# Editing a minibinder against a Pseudoalteromonas DUF2384 domain-containing protein

Target sequence: MSLLKNEILNKNPKRTSEIALRVFFNIMTKWEVTKKEQTNLLGQSSEQLFKSWKQDIIITLSDDTLLRISYVLGIYKALGTLFSDKKLAHAWITRENQIFDNSSALDFILKDSANNLPQVRKYLDSQITDEIIKN

Starting binder sequence: EEEEEDESFALLIYVIISLVATDEAIGEEEAEEFIFDILENPDSFDDFREFFRRLFGSSSSSSSSIFSRLLRLIRRLS

Co-folded model of the target and the binder:
């Protein structure tokens, strides 16, 4: 856990959390991830989080949830780099893939999201490197 | 080492969101749009990285230690 991460969150933690959630939920809509699946991705007491969000109650997210959101955003960025067609980029997370034993990357993440979010991002980074080398 | 690289990238995204959050003159919808511009446009992401690298006066070395120094200085500016 980085000292700087804590200092950044102390500046305006509620607004940081609200912006992070707006981006996260926008991505969830694009990827067509269900609310139950979103609950898993966010990690902590997500039911209270969704309730607060619907009521426009600003909350402060835990460091773990913010980290999870950051990995989701990183995956979104990596997919946009790999796929010029946005439809393909947005469909990728739910498509069955041999790399994940014919499950989707999303299914793989949901089995152990804390550990598997970083793994999917790392996989996508390796694919970007391979594309650069080939082209 | 590999875990440290992953945390550095995630930390950079935290920094981007937190810095945008310090500008209370911009609304949350505008902040969201700015974040998506960075995520979807590689040039915007690299421009953001370069801007904050210059604030440290440090050079090309990547790593969590560079981002830690950058974040500390940027917090004082915002």
């Amino acid at each position: 856990m980085s000292l700087l991460k804590n200092e950044i969150l102390n500046k305006n933690p509620k607004r940081t959390s609200e912006i992070a959630l707006r981006v996260f939920f926008n991505i969830m809509t694009k990827w067509e991830v269900t609310k139950k699946e979103q609950t898993n991705l966010l990690g902590q007491s997500s039911e209270q989080l969704f309730k607060s969000w619907k009521q426009d109650i600003i909350i402060t997210l835990s460091d773990d949830t913010l980290l999870r959101i950051s990995y989701v955003l990183g995956i979104y960025k990596a997919l946009g780099t790999l796929f010029s067609d946005k439809k393909l980029a947005h469909a990728w997370i739910t498509r069955e893939n041999q790399i994940f034993d014919n499950s989707s990357a999303l299914d793989f993440i949901l089995k152990d999201s804390a550990n598997n979010l970083p793994q999917v991002r790392k996989y996508l980074d390796s694919q970007i490197t391979d594309e650069i080398i080939k082209n | 080492e590999e875990e440290e690289e992953d945390e550095s990238f995630a930390l950079l995204i935290y920094v981007i969101i937190s810095l945008v959050a310090t500008d209370e003159a911009i609304g949350e919808e505008e902040a969201e749009e700015f974040i998506f511009d960075i995520l979807e446009n590689p040039d915007s992401f690299d421009d953001f990285r370069e801007f904050f690298r210059r604030l440290f006066g440090s050079s090309s070395s990547s790593s969590s230690s560079i981002f830690s120094r950058l974040l500390r200085l940027i917090r004082r500016l915002s």

All structures and outcomes here are computed predictions that have not been tested by experiment.

## Pro42→Asp

The Pro42→Asp variant ranks about level with the starting binder. Proline, in binder helix 3, has no stable target contact, whereas aspartate forms a salt bridge with target Lys77 and a hydrogen bond with Thr81. These bonds bring no net gain, perhaps because water competes for the same groups, and the edit is dropped.

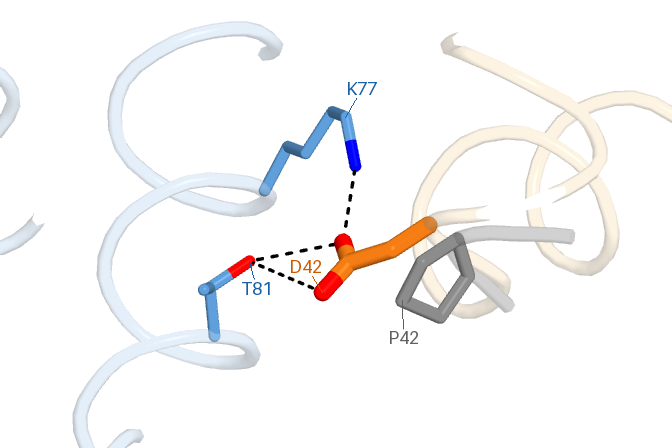
Pro42→Asp with target Lys77 and Thr81, showing the old side chain in gray, the new one in orange and target residues in blue. Each close-up shows one of several predicted models, with close polar atoms joined by dashes; the description keeps to bonds found in a majority of the models.

## Ala10→Asn and Phe36→Met

With Ala10→Asn and Phe36→Met, the design ranks higher. In binder helix 1, alanine touches only target Tyr71, while the larger asparagine also reaches Leu67 and Ser70. In helix 2, flexible methionine keeps phenylalanine's contacts with target Asn26, Ile27 and Tyr76, exchanging Val23 for Lys30. Binder Phe9 also gains target Leu73 and Lys77, although binder Ile13 loses contacts.

Either edit could be responsible. Both are carried forward in the parent sequence, the best design so far and the basis for each comparison.

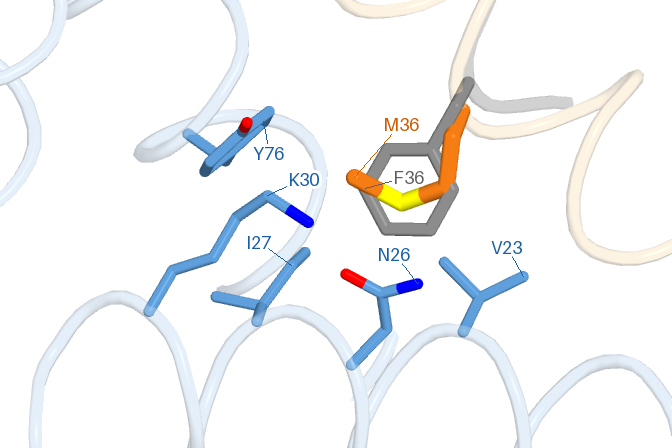
Phe36→Met with target Val23, Asn26, Ile27, Lys30 and Tyr76.

## Val15→Trp and Phe56→Leu

Combining Val15→Trp with Phe56→Leu leaves the ranking essentially unchanged. The large tryptophan in helix 1 extends valine's contact with target Ile8 to Lys5 and Leu9, while the smaller leucine in helix 3 loses phenylalanine's contact with target Met1. The effects may cancel, or both may be small. Neither edit is kept.

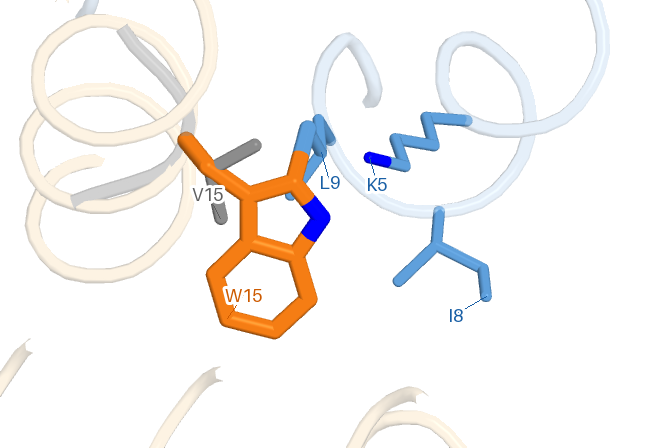
Val15→Trp with target Lys5, Ile8 and Leu9.

## Ser18→Ile and Val20→Leu

The variant carrying Ser18→Ile and Val20→Leu, both in helix 1, ranks lower. Isoleucine adds target Leu9 to serine's contact with Ile8. Valine only grazes target Arg15 and Ile19, whereas leucine's backbone hydrogen-bonds to Arg15. Elsewhere, binder Phe9 loses target Arg121 and binder Thr22 loses target Lys11, which may outweigh the local gains. The parent sequence stays.

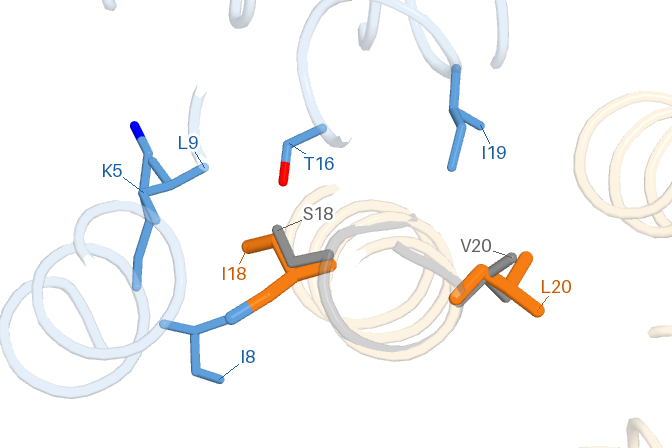
Ser18→Ile and Val20→Leu with target Lys5, Ile8, Leu9, Thr16 and Ile19.

## Leu11→Ile, Phe45→Asn and Phe56→Trp

Together, Leu11→Ile, Phe45→Asn and Phe56→Trp rank lower than the parent sequence. Isoleucine in helix 1 retains little of leucine's packing against target Lys5, and tryptophan loses target Met1. In helix 3, asparagine replaces the Phe45 ring's packing on target Lys77 with hydrogen bonds to Lys77 and Thr81. The binder backbone nearby also bonds to Lys77, but these polar gains apparently do not repay the lost packing. The edits are discarded.

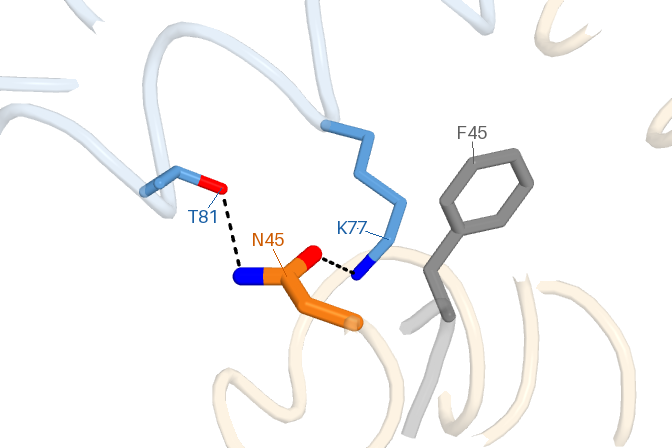
Phe45→Asn with target Lys77 and Thr81, the old binder superimposed on the new pose.

## Ser18→Ile and Glu28→Lys

Pairing Ser18→Ile with Glu28→Lys gives a design that ranks lower. Glu28, in binder helix 2, forms a salt bridge with target Arg15 but lies near the like-charged Glu18. Lysine reverses this, pairing with Glu18 and facing Arg15. The binder shifts, position 18 loses target Ile8, and binder Ile17 loses target Thr16 and Ile19. That lost packing may matter more than the charge swap. Neither edit is retained.

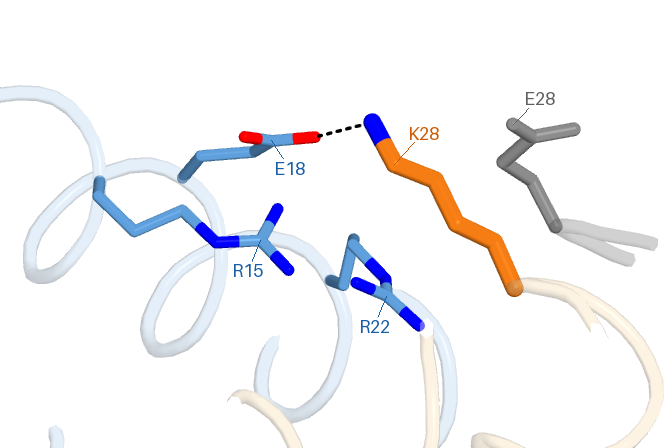
Glu28→Lys with target Arg15, Glu18 and Arg22, the old binder superimposed on the new pose.

## Phe45→Gln and Phe56→Tyr

The helix 3 edits Phe45→Gln and Phe56→Tyr place the variant lower. The phenylalanines rest against target Lys77 and Met1, respectively, and neither more polar replacement holds a contact. New backbone hydrogen bonds to target Asn12 and Lys77 do not appear to compensate, so the parent sequence stands.

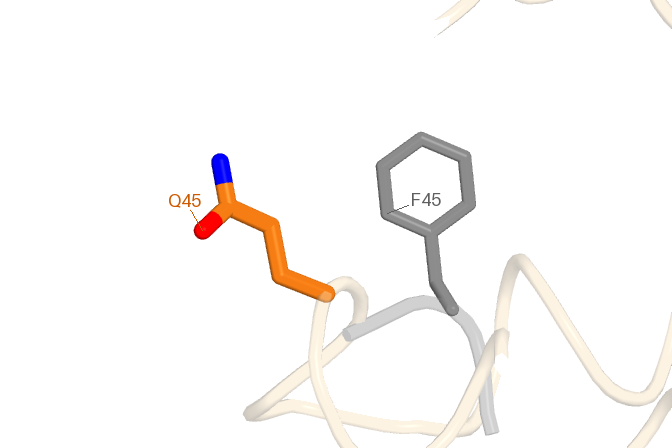
Phe45→Gln, with the old binder superimposed on the new pose and no target residue near enough to draw.

## Tyr14→Ile, Ser18→Ile and Val20→Leu

With Tyr14→Ile, Ser18→Ile and Val20→Leu in helix 1, the ranking holds about steady. Position 14 trades target Leu9, Thr16 and Leu66 for Ser70, while binder Ile18 picks up Leu9 and Thr16. Leucine at 20, like valine, scarcely reaches the target.

The last two edits rank lower on their own, so Tyr14→Ile seems to offset their cost, possibly by making room for Ile18. The set is not adopted.

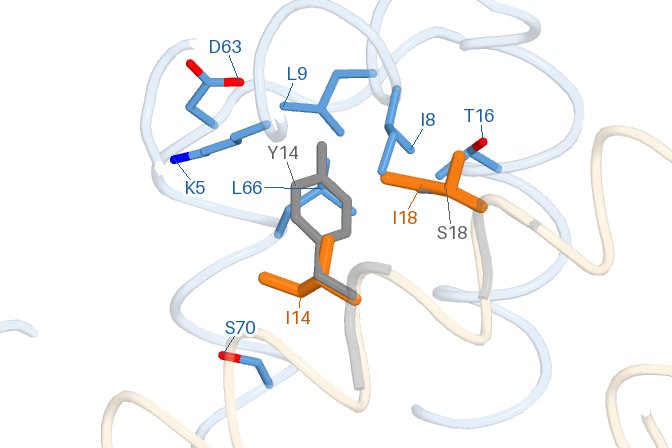
Tyr14→Ile and Ser18→Ile with target residues including Ile8, Leu9, Thr16, Leu66 and Ser70.

## Phe9→His and Phe67→Val

Introducing Phe9→His and Phe67→Val lowers the ranking. Binder Phe9 lies against target Leu73, Gly74, Lys77 and Arg121, but the smaller, more polar histidine only brushes Arg121. Valine in helix 4 loses the Phe67 contacts with target Glu7, Ile8 and Lys11. Either loss of aromatic packing could explain the drop, and both phenylalanines stay.

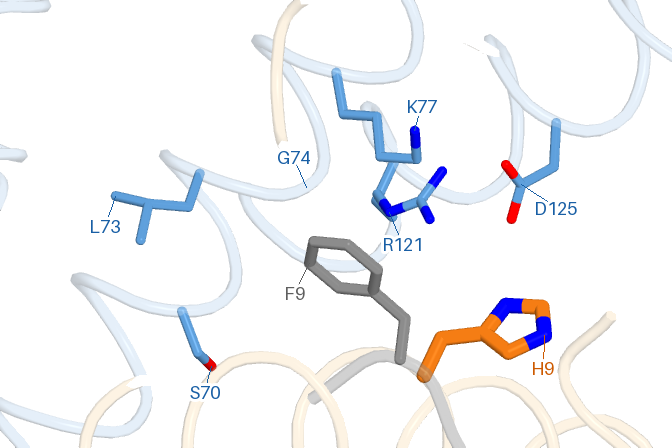
Phe9→His with target residues including Leu73, Gly74, Lys77 and Arg121.

## Glu28→Phe, Ala31→Gln and Leu39→Tyr

The helix 2 variant with Glu28→Phe, Ala31→Gln and Leu39→Tyr ranks far lower and is rejected. No reliable placement is predicted, so its new contacts are unknown. In the parent sequence, Glu28 pairs with target Arg15, Ala31 sits against target Ile19, and Leu39 meets target Leu73 and Tyr76. Three larger side chains may crowd this face, but no single edit can be blamed.

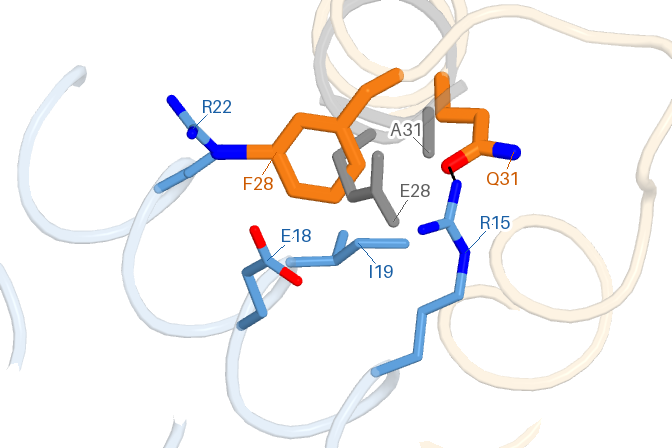
Glu28→Phe and Ala31→Gln with target Arg15, Glu18, Ile19 and Arg22.

## Ser44→Met

On its own, Ser44→Met ranks higher and joins the parent sequence. Neither side chain at this helix 3 position makes a lasting target contact, so contacts do not explain the gain. Methionine favors helices more than serine does and might stabilize the binder's own fold.

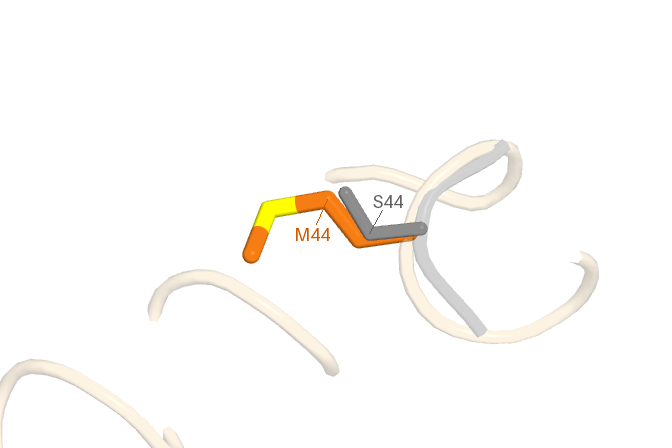
Ser44→Met, with no target residue near enough to draw.

## Glu28→Lys

Made alone, Glu28→Lys ranks about the same as the updated parent sequence and is not kept. Lysine gives up the salt bridge to target Arg15, forms one with Glu18 and lies near the positive Arg22. On this mixed-charge patch, either sign meets both attraction and repulsion. The earlier drop may therefore stem from Ser18→Ile or the combination, although the parent sequence has since changed.

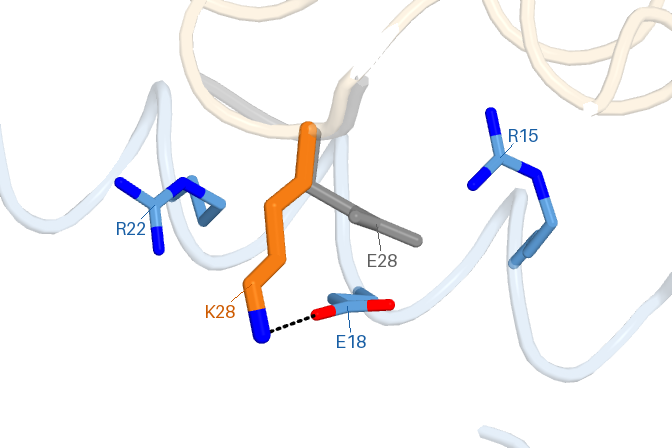
Glu28→Lys with target Arg15, Glu18 and Arg22.

## Val15→Leu, Asp23→Tyr and Phe45→Glu

A lower ranking follows Val15→Leu, Asp23→Tyr and Phe45→Glu. Leucine adds target Leu4 and Leu9 to valine's contact with Ile8. In the loop after helix 1, tyrosine keeps aspartate's backbone hydrogen bond to target Arg15. Glutamate at 45 loses target Lys77 despite their opposite charges, making it a plausible but unproven cause. The parent sequence remains.

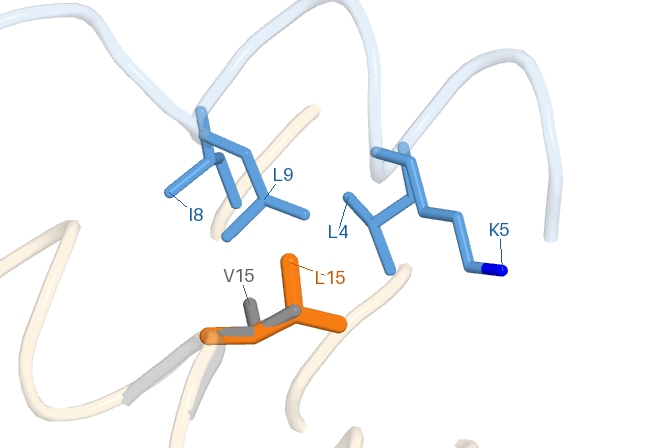
Val15→Leu with target Leu4, Lys5, Ile8 and Leu9.

## Ile13→Phe, Ala21→Glu and Glu29→Asp

With Ile13→Phe, Ala21→Glu and Glu29→Asp, the design ranks much lower. In helix 1, position 13 loses target Ser70, and position 21 loses its packing on target Arg15 and Thr16 and its backbone bond to Arg15. Aspartate in helix 2 turns a glancing contact with target Arg22 into a salt bridge, but the binder shifts. The larger residues at 13 and 21 may not fit where helix 1 lies close to the target. All three edits are dropped.

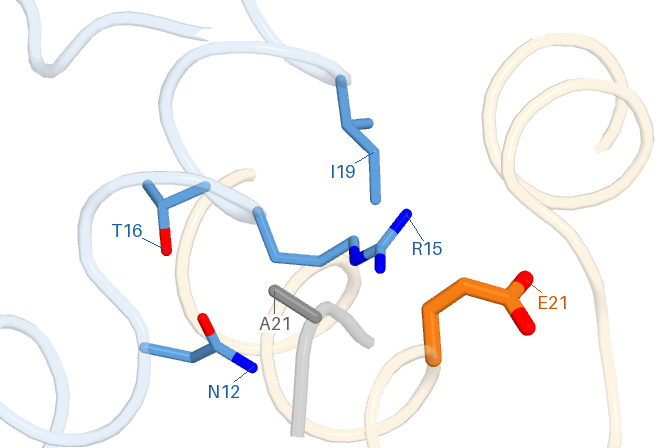
Ala21→Glu with target Asn12, Arg15, Thr16 and Ile19.

## Glu32→Ile and Phe45→Gln

The pair Glu32→Ile and Phe45→Gln ranks far below the parent sequence and is discarded. In helix 2, isoleucine still touches target Arg22 and Val23 but cannot make glutamate's salt bridge to Arg22 or hydrogen bond to Asn26. Glutamine keeps contact with target Lys77 here. The binder moves, and its Glu28 switches from target Arg15 to Arg22. Glu32 may help fix the helix in place, though its effect is not isolated.

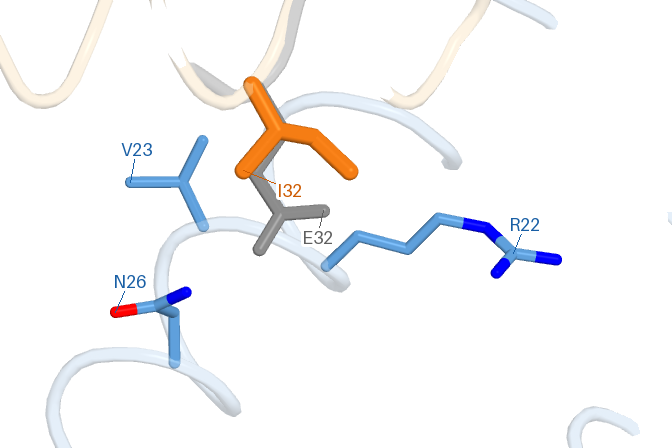
Glu32→Ile with target Arg22, Val23 and Asn26.

## Asn10→Met, Leu39→Gln and Phe56→Ile

Combined, Asn10→Met, Leu39→Gln and Phe56→Ile rank far lower, leaving the binder's position uncertain. In the parent sequence, which is retained, Asn10 fits against target Leu67, Ser70 and Tyr71 and hydrogen-bonds to Arg121, while Phe56 touches target Leu4. Methionine cannot replace that bond, and glutamine is a poor chemical match for Leu39's partners, target Leu73 and Tyr76. Both variants altering Leu39 lose a reliable pose, but each carries other edits.

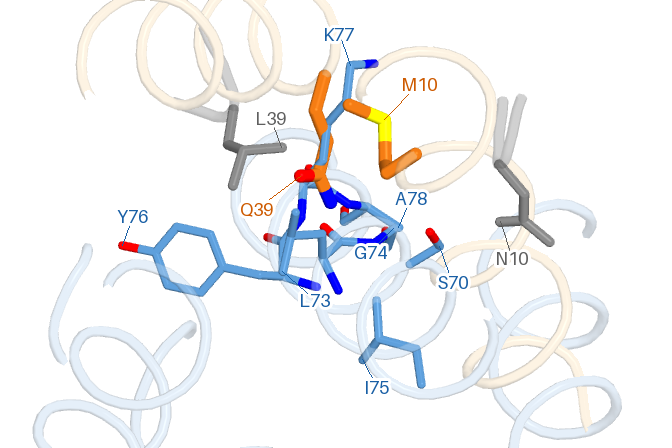
Asn10→Met and Leu39→Gln with target residues including Ser70, Leu73 and Tyr76, the variant superimposed on the earlier design's pose.

## Phe9→Arg

The single edit Phe9→Arg ranks lower and is not kept. Arginine forms a salt bridge with target Asp125 but brings positive charge near Arg121 and abandons the ring's packing on Leu73, Gly74, Lys77 and Arg121. Consistent with the histidine variant, this site seems to prefer a nonpolar ring, which can lie along the carbon chains of lysine and arginine.

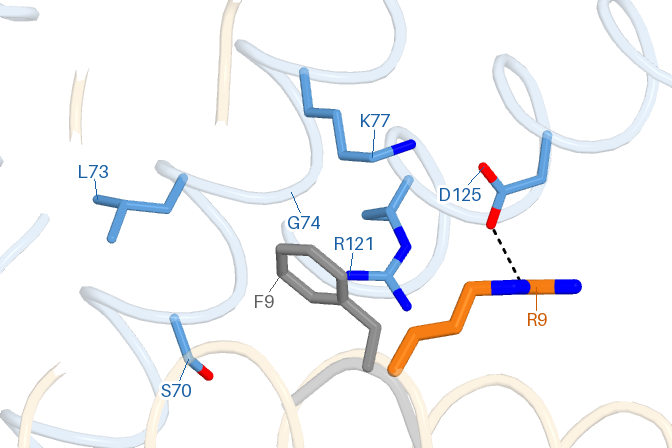
Phe9→Arg with target residues including Leu73, Lys77, Arg121 and Asp125.

## Ser8→Ile, Tyr14→Ile and Phe45→Tyr

The variant with Ser8→Ile, Tyr14→Ile and Phe45→Tyr ranks higher, and all three edits are kept. Position 8, in helix 1, has no stable target contact before or after. Isoleucine at 14 keeps target Leu66 and exchanges Leu9 and Thr16 for Ser70, while tyrosine at 45 preserves a ring against target Lys77. Binder Leu11 and Phe52 gain target Met1, and binder Val15 gains target Lys5. Helix 1 may sit better with the smaller residue at 14, but the credit cannot be divided.

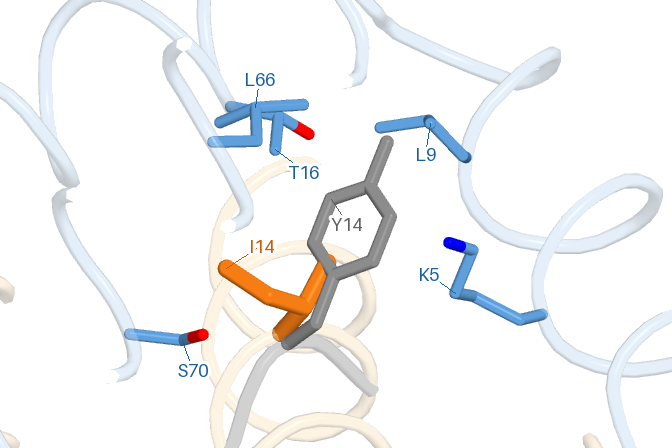
Tyr14→Ile with target Lys5, Leu9, Thr16, Leu66 and Ser70.

## The resulting design

The best design carries Ser8→Ile, Ala10→Asn, Tyr14→Ile, Phe36→Met, Ser44→Met and Phe45→Tyr. It ranks far higher than the starting binder, and its interface is predicted with confidence.

Final binder sequence: EEEEEDEIFNLLIIVIISLVATDEAIGEEEAEEFIMDILENPDMYDDFREFFRRLFGSSSSSSSSIFSRLLRLIRRLS

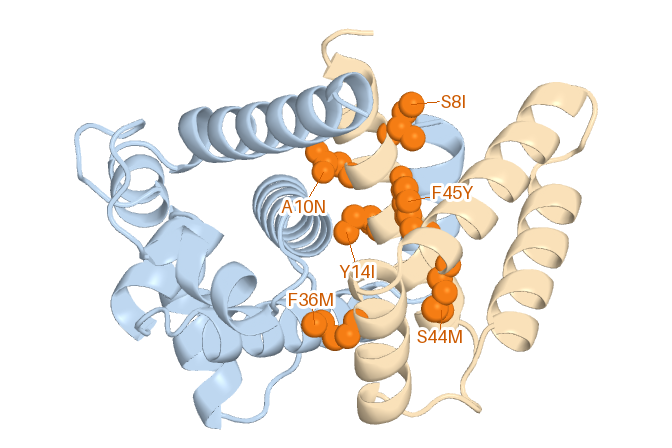
The final complex, with the target in pale blue, the binder in pale orange and side chains that differ from the start as orange spheres.

## What the target wants from a binder

The predictions favor a nonpolar ring at binder position 9, against target Leu73, Gly74, Lys77 and Arg121, and an aromatic residue at 45 beside Lys77. Along helix 1, the favored design places a compact polar residue at 10 near target Ser70, aliphatic residues at 13, 14 and 17, and alanine at 21, whose backbone bonds to target Arg15.

On helix 2, it has a small residue at 31, an acid at 32 for target Arg22 and Asn26, and methionine at 36 and leucine at 39 around target Tyr76. Position 28 tolerates either charge. Binder phenylalanines 52, 56 and 67 cover the target's N-terminal end. Most of these preferences are inferred from contacts and combined edits.

The predictions disfavor trading aromatic packing for polar bonds, especially at 9 and 45, and suggest avoiding bulk at 13, 21 and 31 or replacement of Leu39. An added salt bridge or hydrogen bond does not by itself imply tighter predicted binding.